The target is thioredoxin from Alphaproteobacteria, possibly a single domain of it, and the binder is an antibody Fv with a heavy and a light chain.

Target sequence: MVTNSAGAAELIMVRQAGCPWCTLWDREIGSVYPKSDEGRFAPLRHLDIRAPLPAFVKEPVTVTPTFILVEGSREVGRITGYPGESFFWEMLSEILVLSSFTRGHPP

Starting binder, numbered sequentially along each chain: VH: QVQLQQSGAELARPGASVKLSCKASGYTFTDYAMSWVKQRTGQGLEWIGENDIYIDLTYHNEKFRGKATLTADKSSSTAYVQLSSLTSEDSAVYFCARTNEGGALAYWGQGTLVTVSA VL: DVLMTQTPLSLPVSLGDQASISCRSSQSLLKYNLNNLLEWYLQKPGQSPKLLIYKVSNRFSGVPDRFSGSGSGTDFTLKISRVEAEDLGVYYCFQNTYLPLTFGGGTKLEIK

Folding the sequences together gives this model.
């Protein structure tokens, strides 16, 4: 009944071409992410490591890939590097707890 | 050995479009980005943009947004730049260049001359 | 956009001379794992550019050791210890730290 009034969420993937771990993420997660509950809540946005981060993201990015969950004008959490498929989803679930992500997405 | 073979010279009228190609060989095409660089006669180099080929995502120099469209065909290992709404200012040599790790433009095509004349 | 300013615009030399070319960026290229992604390219007449130096000071494969690069932050230098005829052409610096990627205006190395 209580509606979510938080700003729109995104998952920012900071990457670069030729990054082996970025390529692996693309193959293992990339096609399924937009179809997941997580991906519908926080659509993926690609950001080249050479591009400026949003001003509210205070900590630098030093590793590619790095995934930054943002909601509204706030960094909720991040995943540094790609730890493999199972661990990626587990880590994403943990940082999503700090967001407005809820069971509002029916199966 | 890495080779980038570009398509031949183009002569076009103002308002037309042309599509330039850059065929890559000697490496795994999708492992590297392809940049495009413009050089007008007697002038310097301008970076047009870069295509991250695996995910087919383009990073443009804003000066070329709407002018240049970067694409790739993975099955033929060929990168393209399409130039639209041609004017005399688009007359130049256009190079493709493959990035290395770290983004350096290590391998260059031979360039394609585009001439736009009324 | 990061403006890359090269000096001089033209550098007349005699063969065997030492040559020095300066490149200055409008903002620091110090950015964590993208620190000083500064490159030098040579374009000989009628040819495509060729990579000489990447990451300020690393010579690309096949580049003679008479070429050296140095600098950090905003100020960078390419030196050629003994200019040979094959070194003549236009030299460009290029920054690869910030989008959009930008070239310097070029320095023409020519016989005086």

Structures and outcomes alike are computed: the rankings rest on predicted interface scores, not on measured affinities.

## Variant 1: heavy 52 and 59

Two CDR-H2 substitutions were made: heavy aspartate 52 to serine and heavy tyrosine 59 to phenylalanine. Heavy Asp52 had formed a salt bridge with target Arg15, and heavy Tyr59 had packed against target Asp48. The pair was expected to hurt binding, so the starting design remained the best design so far. The variant's modelled pose was too uncertain to read new contacts from. One likely factor is that serine carries no charge to pair with Arg15, though the two substitutions were not separated.

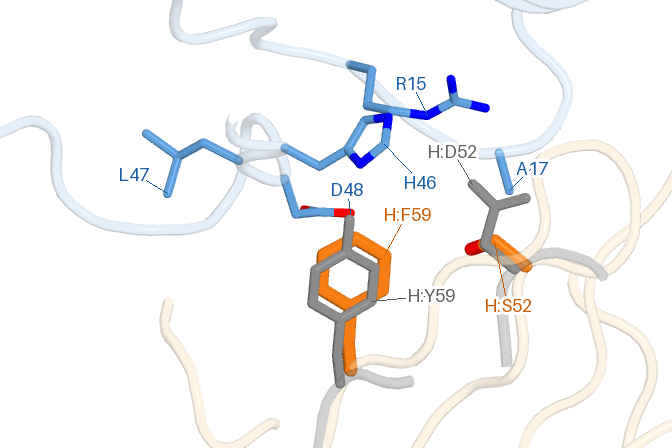
Heavy Asp52 to serine and heavy Tyr59 to phenylalanine near target Arg15, Ala17, His46, Leu47 and Asp48, with old side chains gray, new ones orange and target residues blue. These views use one predicted model apiece and draw its polar contacts as dashes; the discussion ignores those that don't recur across predictions.

## Variant 2: heavy 57 and light 101

Heavy leucine 57 to lysine, in CDR-H2, was combined with light leucine 101 to histidine, in CDR-L3. Heavy Leu57 had rested on target His46, and light Leu101 on target Arg50. By the score the variant was inferior, and neither change was kept. Its contacts could not be placed with confidence. Lysine may have brought an unhelpful positive charge to a surface that already held His46 and Arg15, but either substitution could have been responsible.

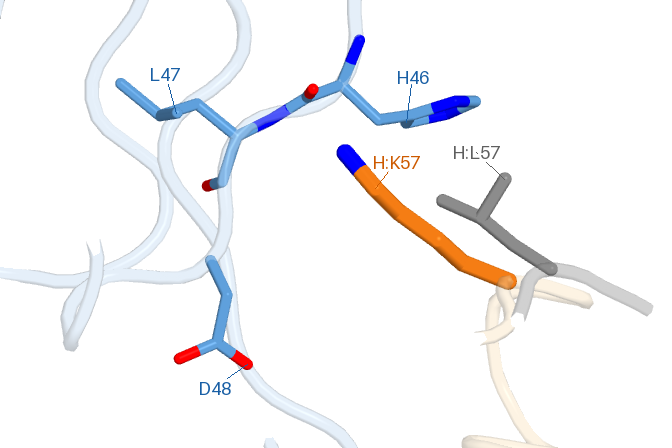
Heavy Leu57 to lysine, with target His46, Leu47 and Asp48.

## Variant 3: heavy 103 and light 32, 99 and 101

Four substitutions came together: heavy glycine 103 to proline in CDR-H3, light tyrosine 32 to phenylalanine in CDR-L1, and light leucine 99 to glycine and light leucine 101 to glutamine in CDR-L3. Heavy Gly103 had no steady target contact. Light Tyr32 had packed on target Pro60 and Thr62. Light Leu99 had covered target Asp48 and Arg50 and shared a backbone-to-backbone hydrogen bond with Arg50, which light Leu101 also touched. Predicted affinity decreased, and the best design so far stood. No reliable pose emerged. Glycine at light 99 removed a whole nonpolar side chain, a plausible part of the loss, but not one that could be isolated.

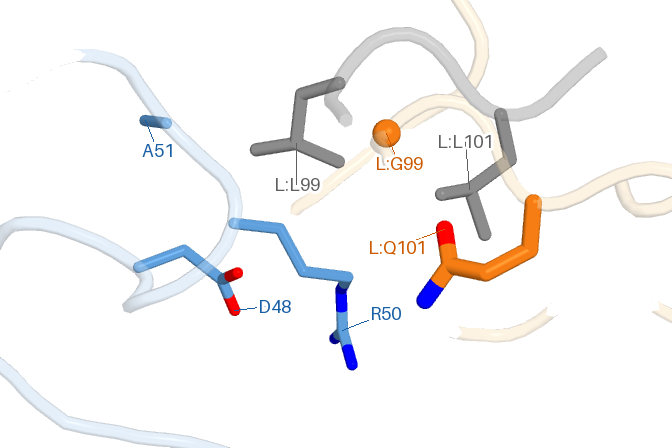
Light Leu99 to glycine and light Leu101 to glutamine, with target Asp48, Arg50 and Ala51.

## Variant 4: heavy 54 and light 99

Heavy tyrosine 54 to phenylalanine, in CDR-H2, was paired with light leucine 99 to asparagine. Heavy Tyr54 had packed on target Asp26 and Arg27; light Leu99 had its contacts with Asp48 and Arg50. The combination was expected to hurt, and it was set aside. Again the model gave no dependable contacts. Asparagine is smaller in nonpolar surface than leucine and more polar, which may have suited light 99 poorly, although the change at heavy 54 could also have contributed.

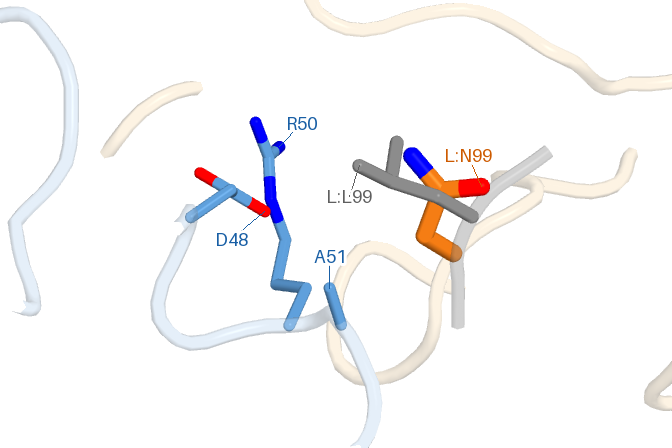
Light Leu99 to asparagine, with target Asp48, Arg50 and Ala51.

## Variant 5: heavy 31 and 52, light 34 and 99

This variant changed heavy aspartate 31 to asparagine in CDR-H1, heavy aspartate 52 to leucine, light leucine 34 to isoleucine in CDR-L1, and light leucine 99 to tyrosine. Heavy Asp31 had only grazed target Gly18, heavy Asp52 had paired with Arg15, light Leu34 had packed on target Ile49, and light Leu99 had sat on Asp48 and Arg50. The score placed it below the best design so far, which did not change. The pose was not trustworthy. Leucine at heavy 52, like the earlier serine, could not offer Arg15 a negative charge, but four changes at once leave the cause open.

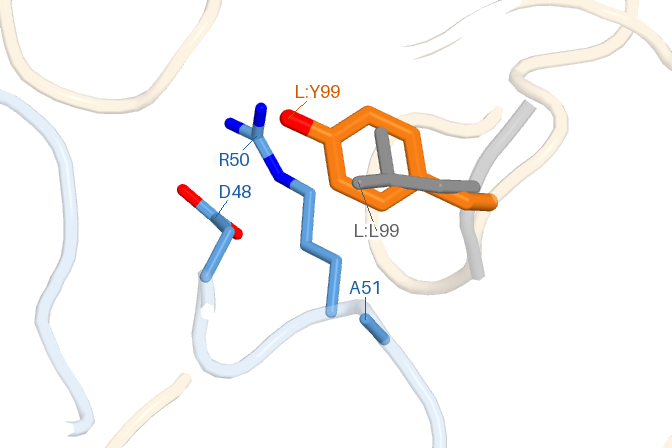
Light Leu99 to tyrosine, with target Asp48, Arg50 and Ala51.

## Variant 6: light 98 and 99

Two neighbors in CDR-L3 were replaced: light tyrosine 98 to phenylalanine and light leucine 99 to phenylalanine. Light Tyr98 had made only slight contact with Arg50, while light Leu99 had packed on Asp48 and Arg50 and held its backbone bond to Arg50. Predicted affinity increased by a large margin, and this became the best design so far. Light Phe99 kept those contacts and reached target Ala51; light Phe98 still grazed Arg50. Heavy Asp31 gained a backbone-to-backbone hydrogen bond with Gly18, while light Leu101 no longer packed on Arg50. The broader nonpolar ring at light 99 probably helped, but the pair was not split here.

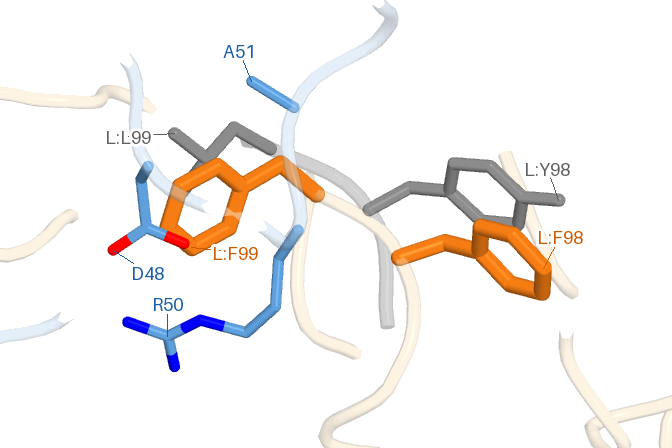
Light Leu99 and light Tyr98, both to phenylalanine, with target Asp48, Arg50 and Ala51.

## Variant 7: heavy 31, 32 and 55, light 98

The substitutions were heavy aspartate 31 to serine, heavy tyrosine 32 to tryptophan, heavy isoleucine 55 to leucine and light phenylalanine 98 to tryptophan. Heavy Asp31 and Tyr32 had both met Gly18, the first through its backbone. Heavy Ile55 had packed on Arg15 and His46, and light Phe98 had grazed Arg50. The variant was inferior by the score and was not adopted. Heavy Ser31 and Trp32 had no steady target contact, whereas heavy Leu55 and light Trp98 touched what their predecessors had. The salt bridge from heavy Asp52 to Arg15 and heavy Glu101's packing on target Pro20 also disappeared. Tryptophan's bulk may have disturbed the contact at Gly18, but the cause was not isolated.

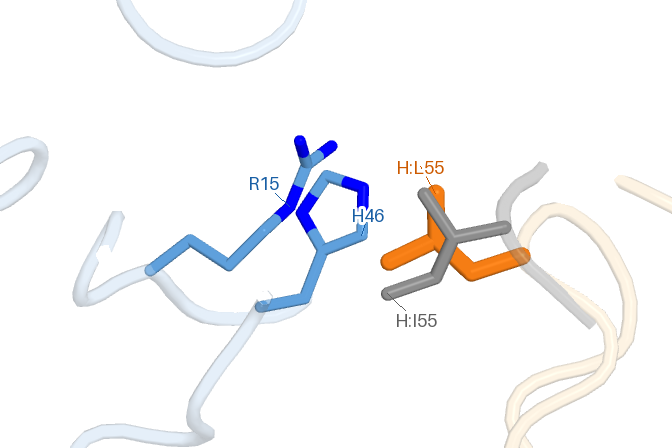
Heavy Ile55 to leucine, with target Arg15 and His46.

## Variant 8: heavy 31 and 103

Heavy aspartate 31 to asparagine was joined by heavy glycine 103 to alanine. Heavy Asp31 had its backbone bond with Gly18; heavy Gly103 had lightly touched target Gln16 and Arg50. Together they were expected to hurt, so the best design so far was retained. Both new residues kept the old contacts, but heavy Tyr32 lost Gly18 and heavy Glu101 lost Pro20. Asparagine removed a negative charge and alanine added a little bulk; the contacts do not show which mattered.

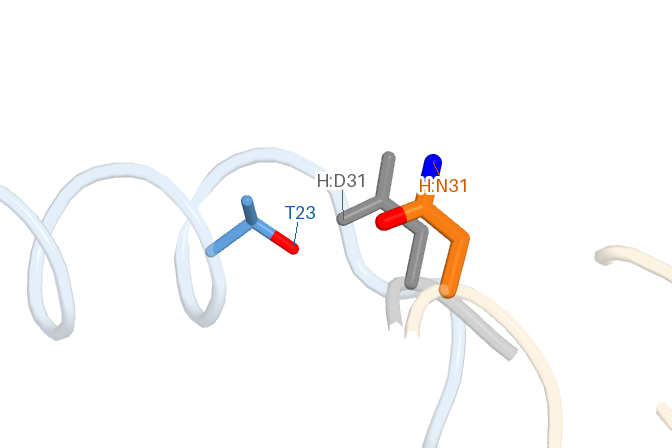
Heavy Asp31 to asparagine, with target Thr23.

## Variant 9: light 32

A single substitution changed light tyrosine 32 to isoleucine. In the best design so far, light Tyr32 had packed on Pro60. Predicted affinity increased plainly, and the substitution was carried forward. Light Ile32 turned to Ile49, light Asn33 gained a backbone-to-backbone hydrogen bond with Thr62, and heavy Tyr59 reached Ala51. Against that, the Gly18 contacts of heavy Asp31 and Tyr32 were gone, as was the Asp52–Arg15 salt bridge. A compact aliphatic side chain against another isoleucine is a reasonable explanation, though the contacts elsewhere were mixed.

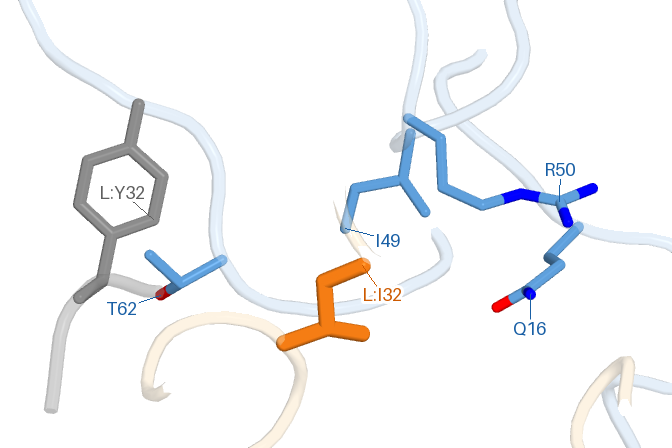
Light Tyr32 to isoleucine, with target Gln16, Ile49, Arg50 and Thr62.

## Variant 10: heavy 59

Heavy tyrosine 59 was changed to glutamate. The tyrosine side chain had hydrogen-bonded to the backbone of Asp48 and packed on Asp48 and Ala51. This substitution alone was expected to hurt, and heavy Tyr59 stayed. Heavy Glu59 merely grazed Ala51. Heavy Asp52 regained its salt bridge with Arg15 and packed on Ala17, but this did not rescue the score. Glutamate lacks the aromatic ring, and its negative charge was probably unwelcome near Asp48.

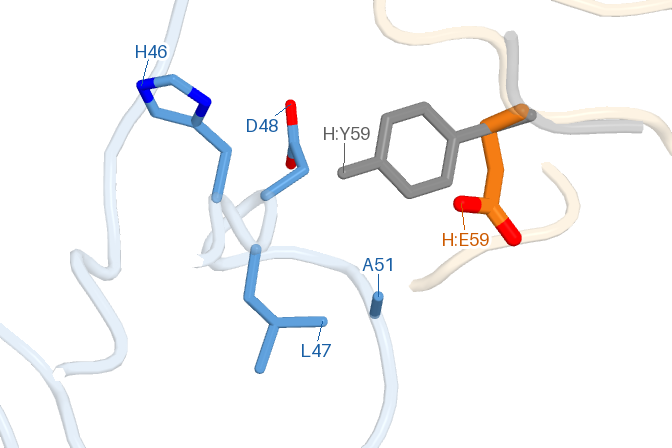
Heavy Tyr59 to glutamate, with target His46, Leu47, Asp48 and Ala51.

## Variant 11: heavy 57 and light 96, 98 and 99

Heavy leucine 57 to arginine was combined with three CDR-L3 substitutions: light asparagine 96 to isoleucine, light phenylalanine 98 to tyrosine and light phenylalanine 99 to asparagine. Heavy Leu57 had packed on His46, light Asn96 had hydrogen-bonded to Arg50, light Phe98 had grazed Arg50, and light Phe99 had covered Asp48, Arg50 and Ala51. Predicted affinity decreased greatly, and nothing was carried forward. The interface could not be modelled confidently. Losing the ring at light 99 and the polar group at light 96 may both have counted, but they were not tested apart.

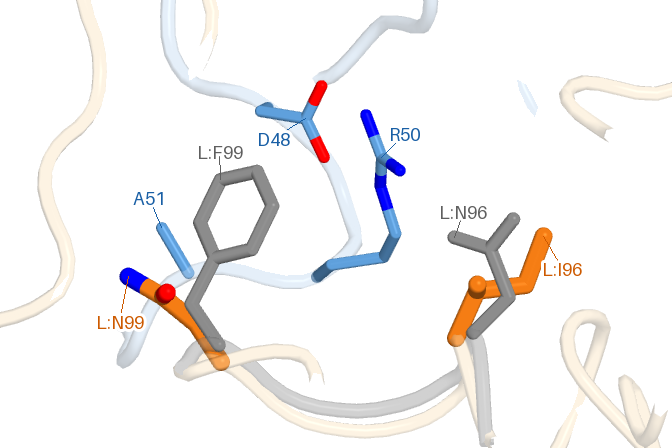
Light Phe99 to asparagine and light Asn96 to isoleucine, with target Asp48, Arg50 and Ala51.

## Variant 12: light 99

Light phenylalanine 99 was returned to leucine, with nothing else altered. The phenylalanine had packed on Asp48, Arg50 and Ala51 and shared its backbone bond with Arg50. The reversal was far inferior by the score, so phenylalanine stayed. Yet light Leu99 kept every one of those contacts. Heavy Asp52 regained Arg15 and the light Lys31 side chain bonded to the backbone of Ile49, while heavy Tyr59 lost Ala51. The contact pattern does not explain so large a drop; the loss of aromatic surface is the likeliest reason.

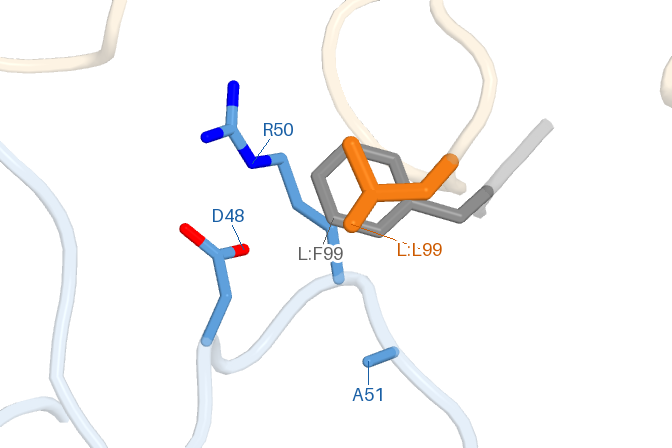
Light Phe99 to leucine, with target Asp48, Arg50 and Ala51.

## Variant 13: heavy 55

Heavy isoleucine 55, which had packed on Arg15 and His46, was changed to leucine. The score was nearly level, and isoleucine was kept. Heavy Leu55 made the same contacts, though heavy Leu57 no longer packed on His46. The two side chains are similarly sized and nonpolar, which fits the small effect.

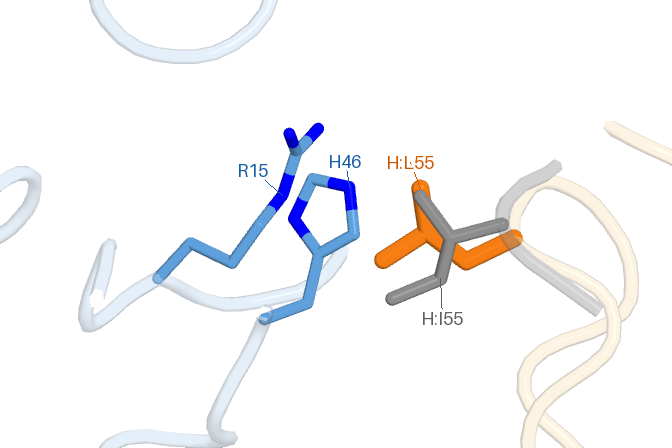
Heavy Ile55 to leucine, with target Arg15 and His46.

## Variant 14: light 31

Light lysine 31, in CDR-L1, had packed on Thr62 and was changed to leucine. Predicted affinity hardly moved, and the substitution was not adopted. Light Leu31 packed on Thr62 as well, suggesting that the lysine's charge contributed little here.

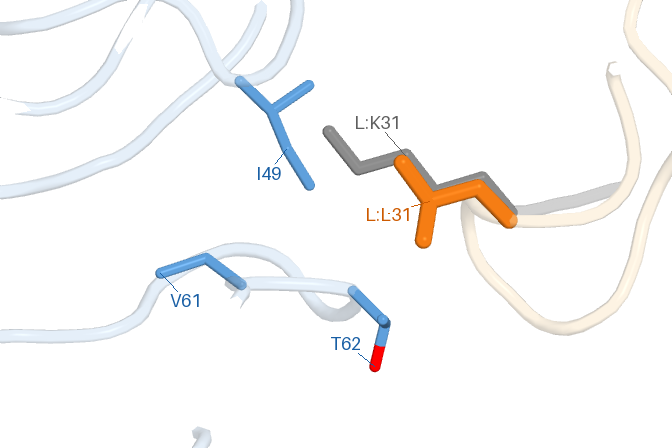
Light Lys31 to leucine, with target Ile49, Val61 and Thr62.

## Variant 15: heavy 34, 55 and 57, light 33

Four substitutions were made: heavy methionine 34 to isoleucine in CDR-H1, heavy isoleucine 55 to valine, heavy leucine 57 to glutamate, and light asparagine 33 to tyrosine. Heavy Met34 had no steady target contact; heavy Ile55 had packed on Arg15 and His46, and heavy Leu57 on His46. Light Asn33 had its backbone bond with Thr62. The set was superior by the score and became the best design so far. Heavy Val55 and Glu57 kept their predecessors' contacts. Light Tyr33 kept the Thr62 bond, packed on target Val63, and its side chain hydrogen-bonded to both the backbone and side chain of target Thr64. Heavy Asp31 and Tyr32 met Gly18 again, and heavy Asp52 again paired with Arg15. A negative charge at heavy 57 may suit the neighborhood of His46, but no single substitution earned the credit.

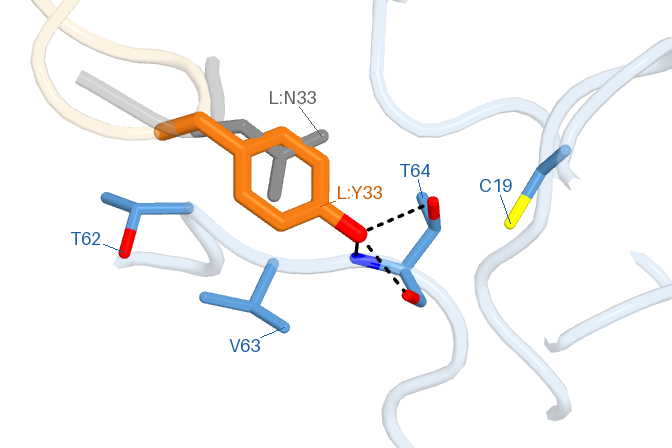
Light Asn33 to tyrosine, with target Cys19, Thr62, Val63 and Thr64.

## Variant 16: light 34

Light leucine 34, which by then had no steady target contact, was changed to glycine. The result was about even, and leucine was retained. Light Gly34 had no steady contact either, consistent with a position that mattered little in this pose.

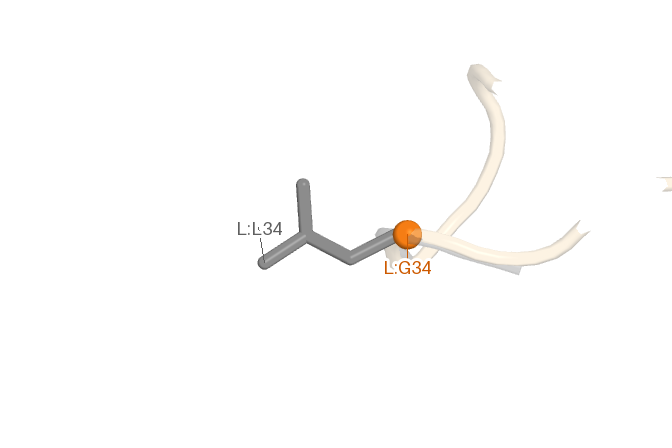
Light Leu34 to glycine, with no target residue close enough to be drawn.

## Variant 17: heavy 55 and light 32, 98 and 99

Heavy valine 55 went to isoleucine, while light isoleucine 32, phenylalanine 98 and phenylalanine 99 all went to tyrosine. Heavy Val55 had packed on Arg15 and His46, light Ile32 on Ile49, and light Phe99 on Asp48, Arg50 and Ala51; light Phe98 had grazed Arg50. The group was expected to hurt badly and was rejected. Light Tyr99 hydrogen-bonded to Asp48 and Arg50 but lost Ala51 and its backbone bond. Light Tyr32 moved to Pro60, light Tyr98 had no steady contact, and heavy Tyr59 lost its bond to Asp48. New polar contacts evidently did not compensate in the score; the added hydroxyl at light 99 may have fitted poorly, but the changes were not separated.

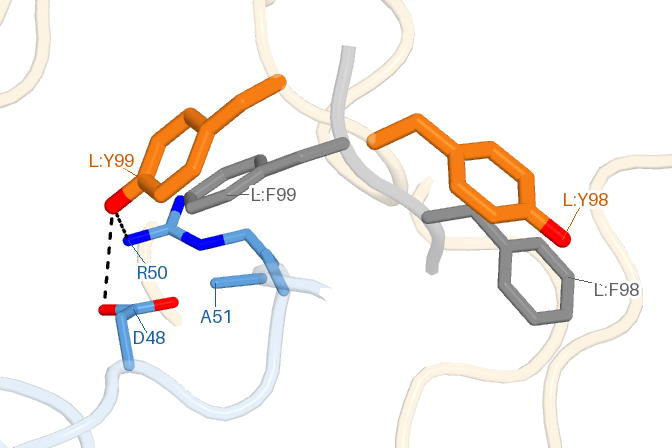
Light Phe99 and light Phe98, both to tyrosine, with target Asp48, Arg50 and Ala51.

## Variant 18: light 33

Light tyrosine 33 was changed to glutamine. The tyrosine had bonded through its backbone to Thr62, packed on Val63 and hydrogen-bonded to Thr64. The score barely changed, and tyrosine stayed. Light Gln33 kept only the Thr62 bond, so the tyrosine's extra side-chain contacts seem to have added little to the prediction.

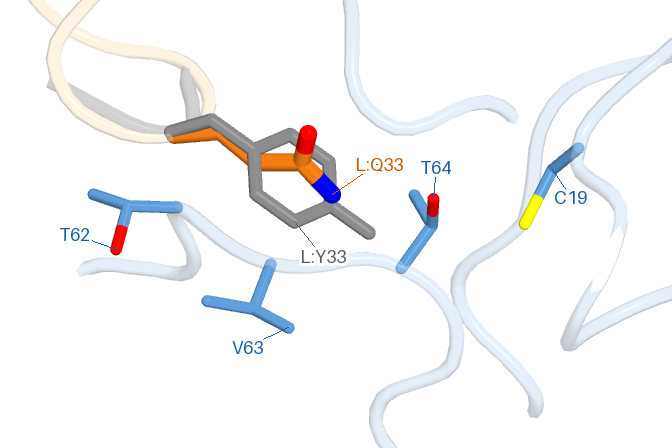
Light Tyr33 to glutamine, with target Cys19, Thr62, Val63 and Thr64.

## The overall best

The overall best was the design reached with variant 15. It carried heavy Ile34, Val55 and Glu57 and light Ile32, Tyr33, Phe98 and Phe99, and it ranked far above the starting design by prediction, with a confidently modelled interface.

Final binder: VH: QVQLQQSGAELARPGASVKLSCKASGYTFTDYAISWVKQRTGQGLEWIGENDIYVDETYHNEKFRGKATLTADKSSSTAYVQLSSLTSEDSAVYFCARTNEGGALAYWGQGTLVTVSA VL: DVLMTQTPLSLPVSLGDQASISCRSSQSLLKIYLNNLLEWYLQKPGQSPKLLIYKVSNRFSGVPDRFSGSGSGTDFTLKISRVEAEDLGVYYCFQNTFFPLTFGGGTKLEIK

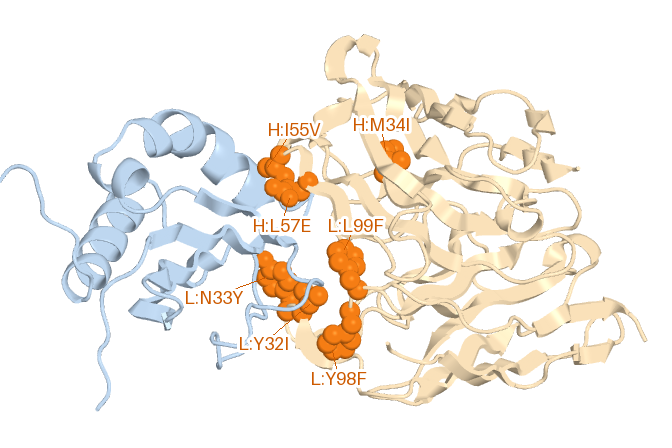
The whole final complex, with the target pale blue, the binder pale orange and the side chains that differ from the start shown as orange spheres.

## What this target wants from a binder

The predictions most clearly favored phenylalanine at light 99, over target Asp48, Arg50 and Ala51. Leucine alone was far worse there, and glycine, asparagine and tyrosine appeared only in losing groups. A large, nonpolar aromatic side chain is the safest reading. At light 32, isoleucine beat tyrosine in a direct test, and aromatic residues otherwise appeared there only in losing groups.

Heavy 59 favored tyrosine beside Asp48; glutamate alone hurt, so a negative charge is best avoided there. Heavy 57, against His46, seemed to prefer glutamate to lysine or arginine, though every test there was part of a group. Heavy 55 accepted compact aliphatic side chains against Arg15 and His46.

Aspartate at heavy 52 remains a sensible partner for Arg15, since serine and leucine came only in losing groups, but one improved design lacked that salt bridge. Asparagine at light 96, bonded to Arg50, and the Gly18 contacts of heavy 31 and 32 also merit keeping, with similar doubt. Light 31, 33 and 34 tolerated single changes with little predicted effect, which leaves them freer for other needs.